# Side-chain changes in a minibinder against a ribonuclease P protein

The target is the ribonuclease P protein component from Veillonellaceae: MYELTKEQRLCKNHEYQLVYRRGKSYVNRRVVLYVLPRSPKQPTRIGFVTGKKIGCAVERNRCRRLMKEVYRLHQFELRDGFDLVLIGRSSLKYAGYKDAEHSILQLFRHARVLKKK

The starting design is a 73-residue minibinder: DDHERIAKGLSSPEDKHAFYMEMKGEIINDLFGDQPDLAAKAFSALRKAFKADDPEKYANEILTLEALLEDFQ

Modelled complex:
Amino acid sequence: MYELTKEQRLCKNHEYQLVYRRGKSYVNRRVVLYVLPRSPKQPTRIGFVTGKKIGCAVERNRCRRLMKEVYRLHQFELRDGFDLVLIGRSSLKYAGYKDAEHSILQLFRHARVLKKK
Amino acid sequence: DDHERIAKGLSSPEDKHAFYMEMKGEIINDLFGDQPDLAAKAFSALRKAFKADDPEKYANEILTLEALLEDFQ
């Protein structure tokens, strides 16, 4: 039910590159979000990225898992038809779930990728 | 007249914007590919081009790239 499937993931380097090249960016203290509109008939896909400066491999993996968990629990609130990339910034290393959730949802609202009521 | 517009399309506003976006993608690829010196040099050039062309249009891109360079050096 809440599982994040492979169909919902950006997998290939050229898919990420297209999002960076053509997508619009949104930034706050903890994360950067890139949004590339695609066909509204296709499911939204997402990639999760951290840079080396966040920390060691364990810390970087934790940040990716944190962003994945926020997305996994909110995925049904998103509209279809987007390719997304979430990039963890250095301060994400010190964030708990609620802080990460707040920062990510803030960008989703700003980018208007959430379903309207 | 359309032939001249097409031939000049290489310098059209749309072509310049596409070129800037290609440079943006390369900067990000270099950062994540562990080449921050190349990324910083390319960003310096891109930032100057953005400001000379339309600084308001590209302000968010400048802020985003500055943030990425700061965090992913």

The target site combines a nonpolar patch (Y20, V32, Y34, V49, I87) with polar and basic residues such as Q17, R21, S25 and R89. The binder meets it with helices 2 and 4. Every structure and effect on binding described here comes from computation rather than experiment. Each design mutates the parent, meaning the best binder so far.

## 1. E61H and A67Q

In binder helix 4, E61 grazes target G23 and S25, and A67 grazes target V27 and R89. Mutating both gives a large predicted loss. No reliable bound arrangement emerges, which such light contacts do not explain.

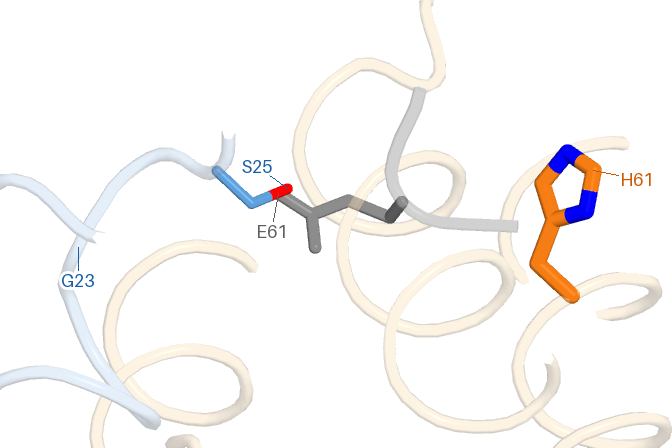
E61H overlaid on the parent's pose near target G23 and S25, with the old side chain gray, the new one orange and target residues blue. Only one of the repeated predictions is pictured each time, with dashes for its possible hydrogen bonds; the discussion ignores those that don't recur across predictions.

## 2. F32H and F72D

Binder F32, in helix 2, rests against target Y20, V49 and I87, while F72, in helix 4, covers target T50, G51 and I87. The pair of mutations is predicted to diminish binding greatly, and the binder cannot be placed with confidence. Polar replacements probably suit this surface poorly, though their effects are not separated.

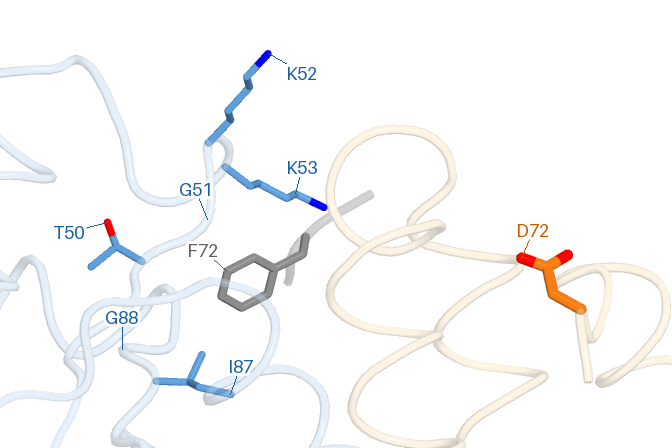
F72D overlaid on the parent's pose near target T50, G51 and I87.

## 3. F32V

Valine alone replaces the binder ring that touches target Y20, V49 and I87. The result is a large predicted loss, with no dependable pose. Valine is nonpolar, but it may be too short here, and its beta-branching is generally unfavorable in helices.

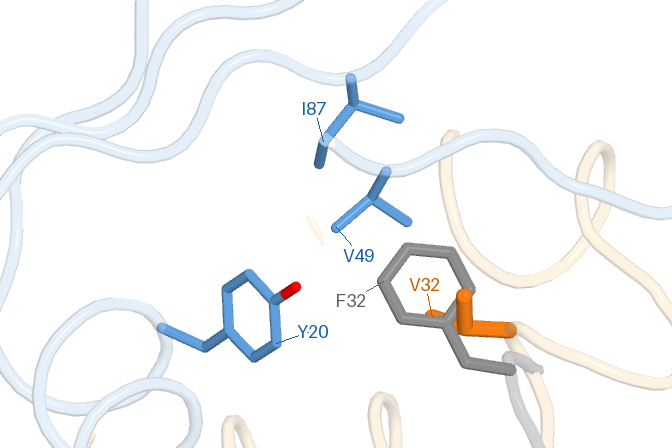
F32V overlaid on the parent's pose beside target Y20, V49 and I87.

## 4. N29M

Binder N29, in helix 2, hydrogen-bonds to target Q17. Methionine brings a predicted gain, and this design becomes the parent. M29 lies across target N13, Y16, Q17 and Y20, while binder D71 gains contact with target S90 and loses its salt bridge to R89. A long, flexible side chain against two tyrosines probably offers more than the hydrogen bond did.

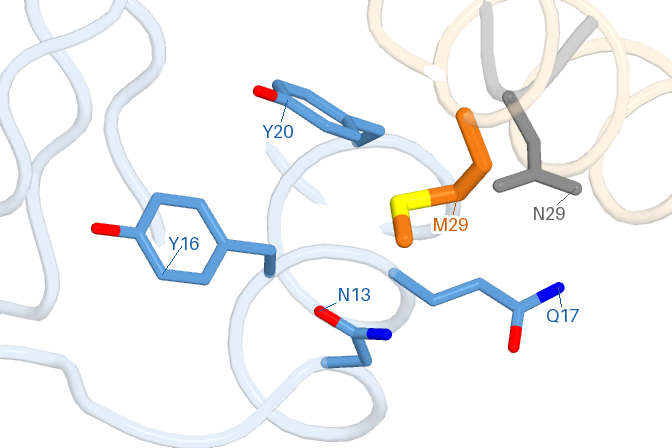
N29M with target N13, Y16, Q17 and Y20.

## 5. N60T and E70I

In helix 4, binder N60 hydrogen-bonds to the backbone and side chain of target S25, and binder E70 pairs with target R89. These mutations are predicted to diminish binding sharply, leaving the pose uncertain. Isoleucine cannot form a salt bridge, and threonine may not reach the serine; either could be responsible.

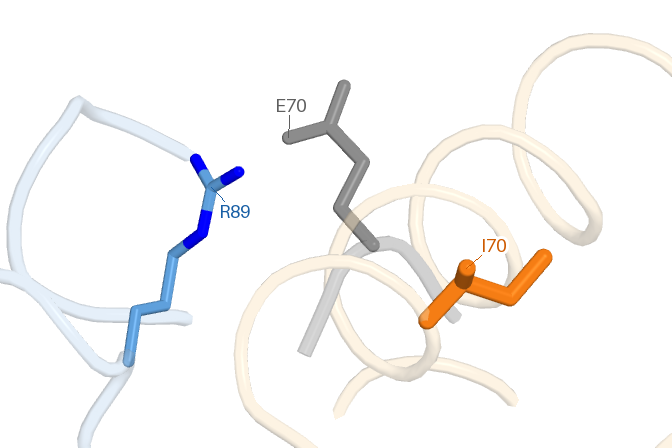
E70I overlaid on the parent's pose beside target R89.

## 6. G25D and M29I

Binder G25, in helix 2, sits lightly against target Q17, Y20 and R21, while M29 spans target N13, Y16, Q17 and Y20. A large predicted loss follows. The binder shifts, with D25 forming salt bridges to target R21 and R22 and I29 touching R21. Binder I28 leaves target Y34, and binder F32 leaves target V49 and T50. The new charge pairs apparently cannot repay the lost packing.

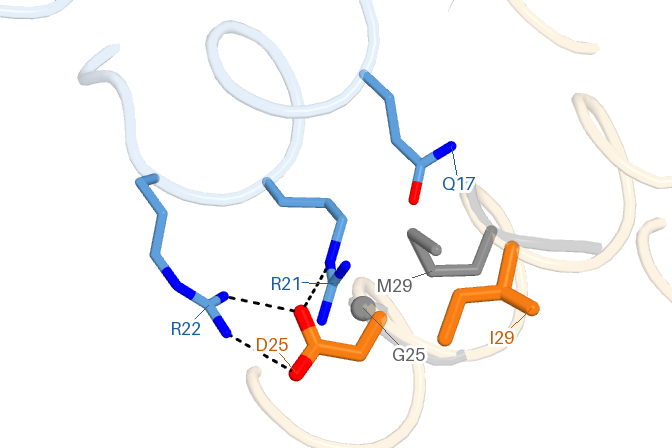
M29I and G25D near target Q17, R21 and R22, with the parent overlaid on the new pose.

## 7. M29G

Glycine removes the binder side chain that reaches target N13, Y16, Q17 and Y20. The predicted loss is large. G29 only brushes target Q17, and helix 4 loses contacts with target V32, K53 and S90. This suggests that methionine's packing matters, although glycine may also loosen helix 2.

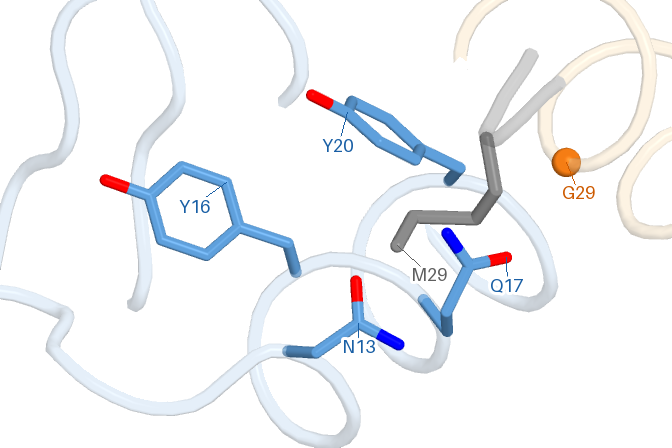
M29G with target N13, Y16, Q17 and Y20.

## 8. D71I

Near the end of helix 4, binder D71 touches target R89 and S90, hydrogen-bonding to the serine's backbone and side chain. Isoleucine is predicted to diminish binding greatly. I71 contacts target G51 and R89 and makes a backbone hydrogen bond with K53. Its side chain cannot accept hydrogen bonds, a likely drawback beside an arginine and a serine.

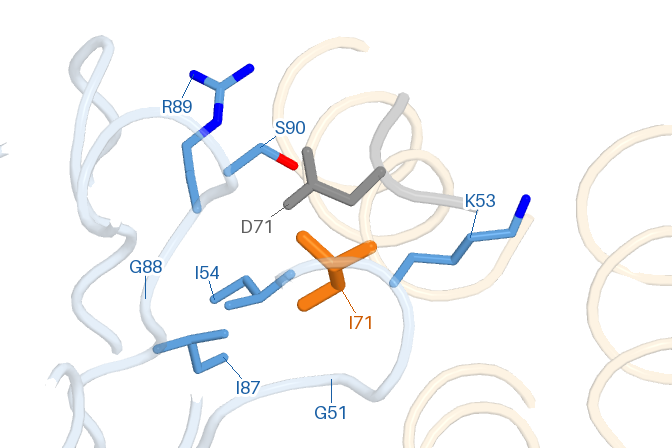
D71I with target G51, K53, R89 and S90.

## 9. G25D and F32V

In the current parent, G25 skims target Q17, Y20 and R21, and F32 meets target V49, T50, G51 and I87. Changing both produces a large predicted loss. Binder D25 forms a salt bridge with target R21, but binder V32 keeps only target V49, and binder M29 loses target Y16. Reduced packing is a plausible cause, consistent with design 3.

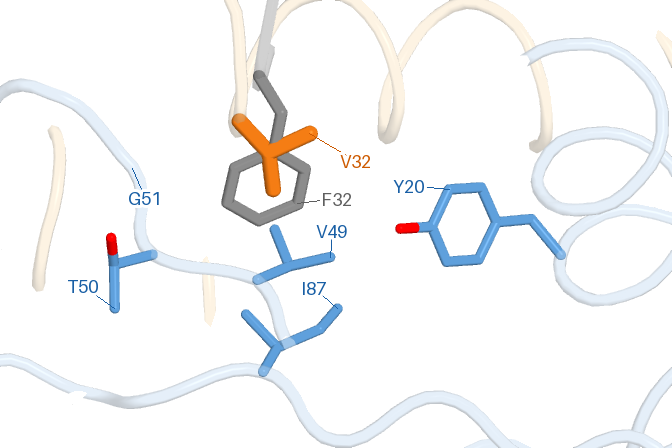
F32V with target Y20, V49, T50, G51 and I87.

## 10. F32L and L63I

Binder F32 contacts target V49, T50, G51 and I87, whereas L63, in helix 4, has no lasting target contact. Together the mutations are predicted to boost binding, and both join N29M in the new parent.

L32 nestles against target Y20, V49 and I87, while I63 still has no steady partner. Binder F72 trades target K53 for I54 and I87, and binder D71 regains its salt bridge to target R89. Leucine reaches farther than valine and may fit more easily than phenylalanine, but a contribution from L63I cannot be excluded.

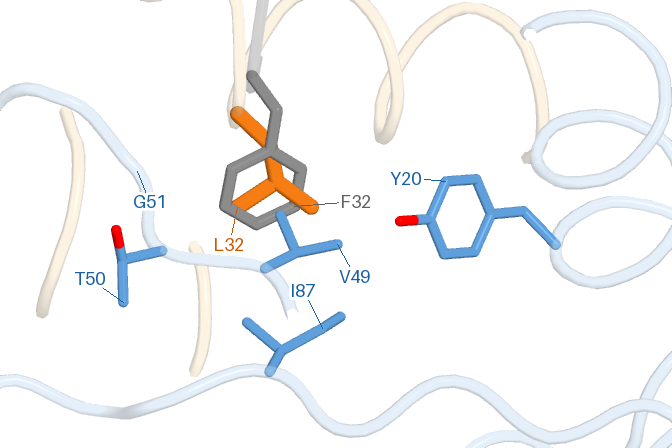
F32L with target Y20, V49, T50, G51 and I87.

## 11. R5E and D71L

Binder R5, in helix 1, makes no steady target contact, while D71 pairs with target R89 and hydrogen-bonds to the S90 backbone. This design shows a large predicted loss and has no reliable pose. Removing the aspartate is a likely cause, as in design 8, though the charge reversal may contribute.

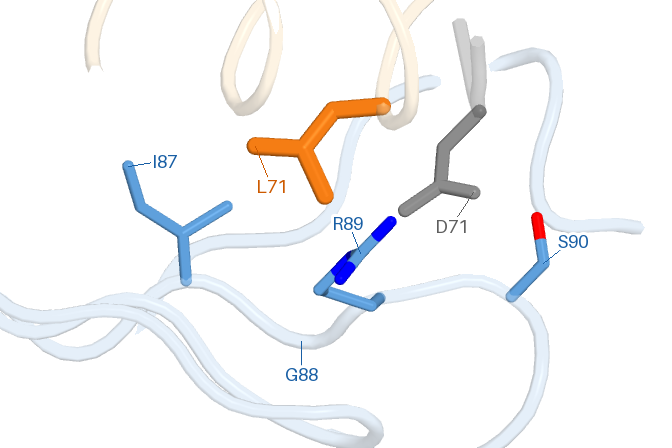
D71L overlaid on the parent's pose near target R89 and S90.

## 12. D71L and F72H

Binder D71 holds target R89 and S90, and its neighbor F72 lies against target G51, I54 and I87. Replacing both is predicted to diminish binding severely. With the pose uncertain, new contacts cannot be assigned, but the aspartate's polar bonds are again unavailable.

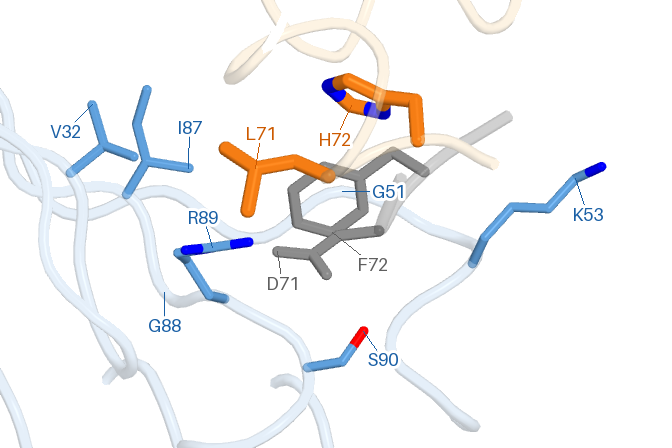
D71L and F72H overlaid on the parent's pose near target G51, I87, R89 and S90.

## 13. I28H and T64I

Binder I28, in helix 2, touches target Y20 and Y34. Binder T64, in helix 4, hydrogen-bonds to target S25 and contacts V27 and Y34. The outcome is a large predicted loss without a trustworthy pose. One mutation puts a polar ring into nonpolar packing and the other removes a bonding hydroxyl, so both could be costly.

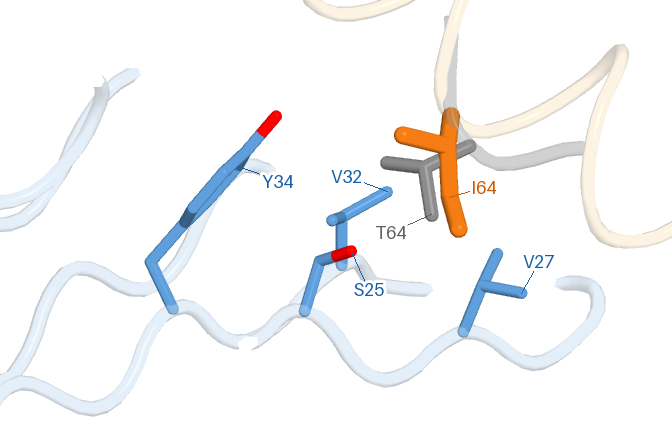
T64I with target S25, V27, V32 and Y34.

## 14. E4Y and E66D

Neither binder E4, in helix 1, nor E66, in helix 4, steadily touches the target. Predicted binding is essentially unchanged, and the parent stays. The replacements also lack lasting contacts, which probably explains the tolerance.

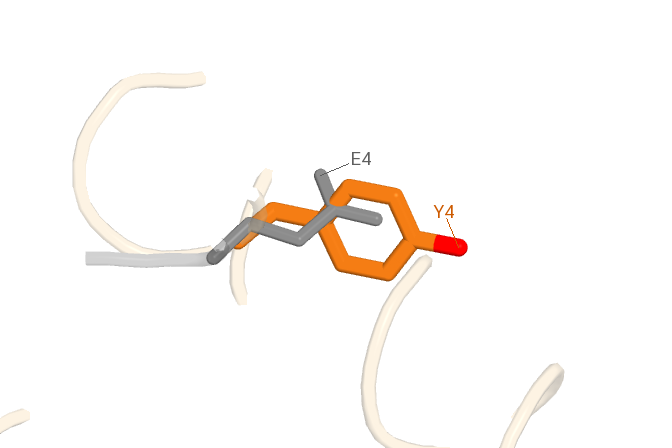
E4Y, with no target residue near enough to draw.

## 15. E4Y and D71L

The change at noncontacting binder E4 now accompanies removal of D71, the partner of target R89 and S90. A large predicted loss results. L71 only grazes target G51 and I87, and binder K24, I28 and L68 lose interactions with target Y20, Y34 and V32, respectively. Because E4Y is tolerated in design 14, D71L is the likelier cause.

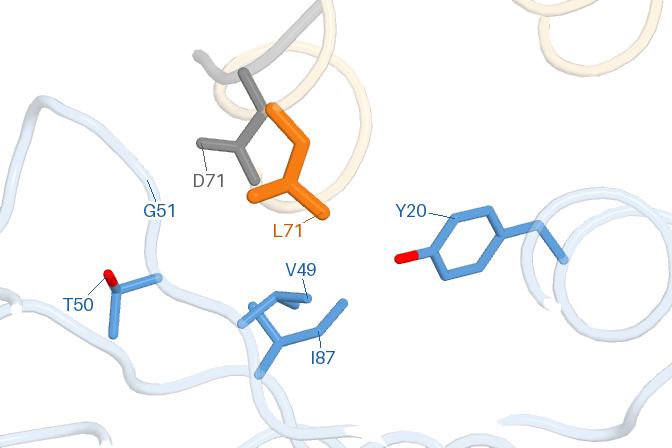
D71L near target G51 and I87, with the parent overlaid on the new pose.

## 16. L68F

Binder L68, in helix 4, sits against target V32 and I87. Phenylalanine is predicted to diminish binding. The ring keeps both contacts and adds target Y34, but binder D71 loses target S90 and binder F72 loses target I54. The added bulk may displace the end of the helix.

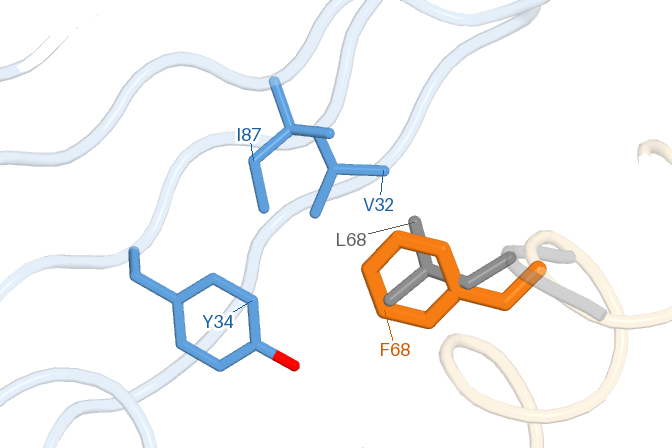
L68F with target V32, Y34 and I87.

## 17. F72H

Binder F72 contacts target G51, I54 and I87. Histidine leaves predicted binding about the same, so the parent is retained. H72 touches target G51, K53 and I54, while binder L32 gains contact with target G51 and a backbone hydrogen bond to K52. These additions may offset the lost I87 contact. The tolerance also points to D71L as the main liability in design 12.

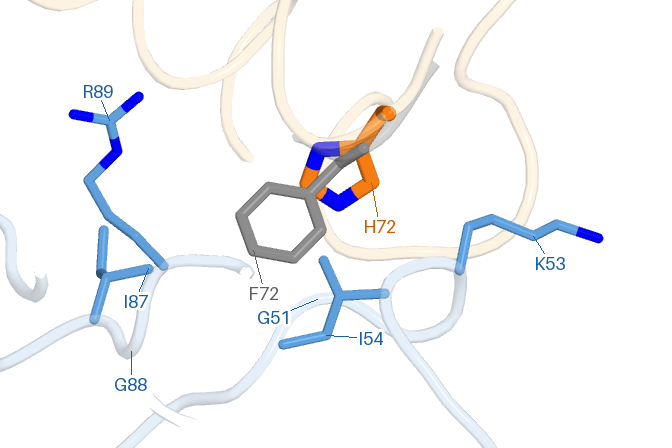
F72H with target G51, K53, I54 and I87.

## The final design and the target's preferences

Design 10 is the best overall, carrying N29M, F32L and L63I for a large predicted gain over the start, with a confidently modelled interface.

Final sequence: DDHERIAKGLSSPEDKHAFYMEMKGEIIMDLLGDQPDLAAKAFSALRKAFKADDPEKYANEIITLEALLEDFQ

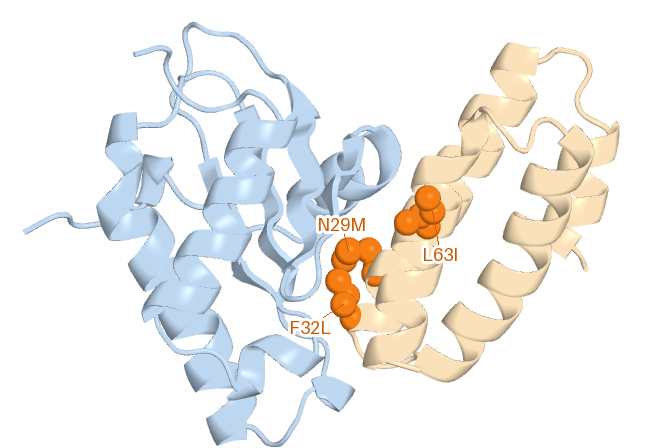
The final complex, with the target pale blue, the binder pale orange and side chains that differ from the start as orange spheres.

On binder helix 2, the predictions favor nonpolar side chains with enough reach: I28 against target Y20 and Y34, methionine at 29 across target Y16 and Y20, and leucine at 32 against target Y20, V49 and I87. Glycine at 29 and valine at 32 are disfavored, as are both designs containing G25D, despite their new salt bridges.

On helix 4, the predictions favor mixed chemistry. Binder N60 and T64 hydrogen-bond to target S25, and binder E70 pairs with target R89, although these three, like I28, are only mutated alongside another position. The clearest polar preference is aspartate at binder 71, beside target R89 and S90, where every design with a nonpolar replacement shows a large predicted loss. Binder position 72 accepts either a phenylalanine or a histidine ring, whereas position 68 favors leucine over the bulkier phenylalanine.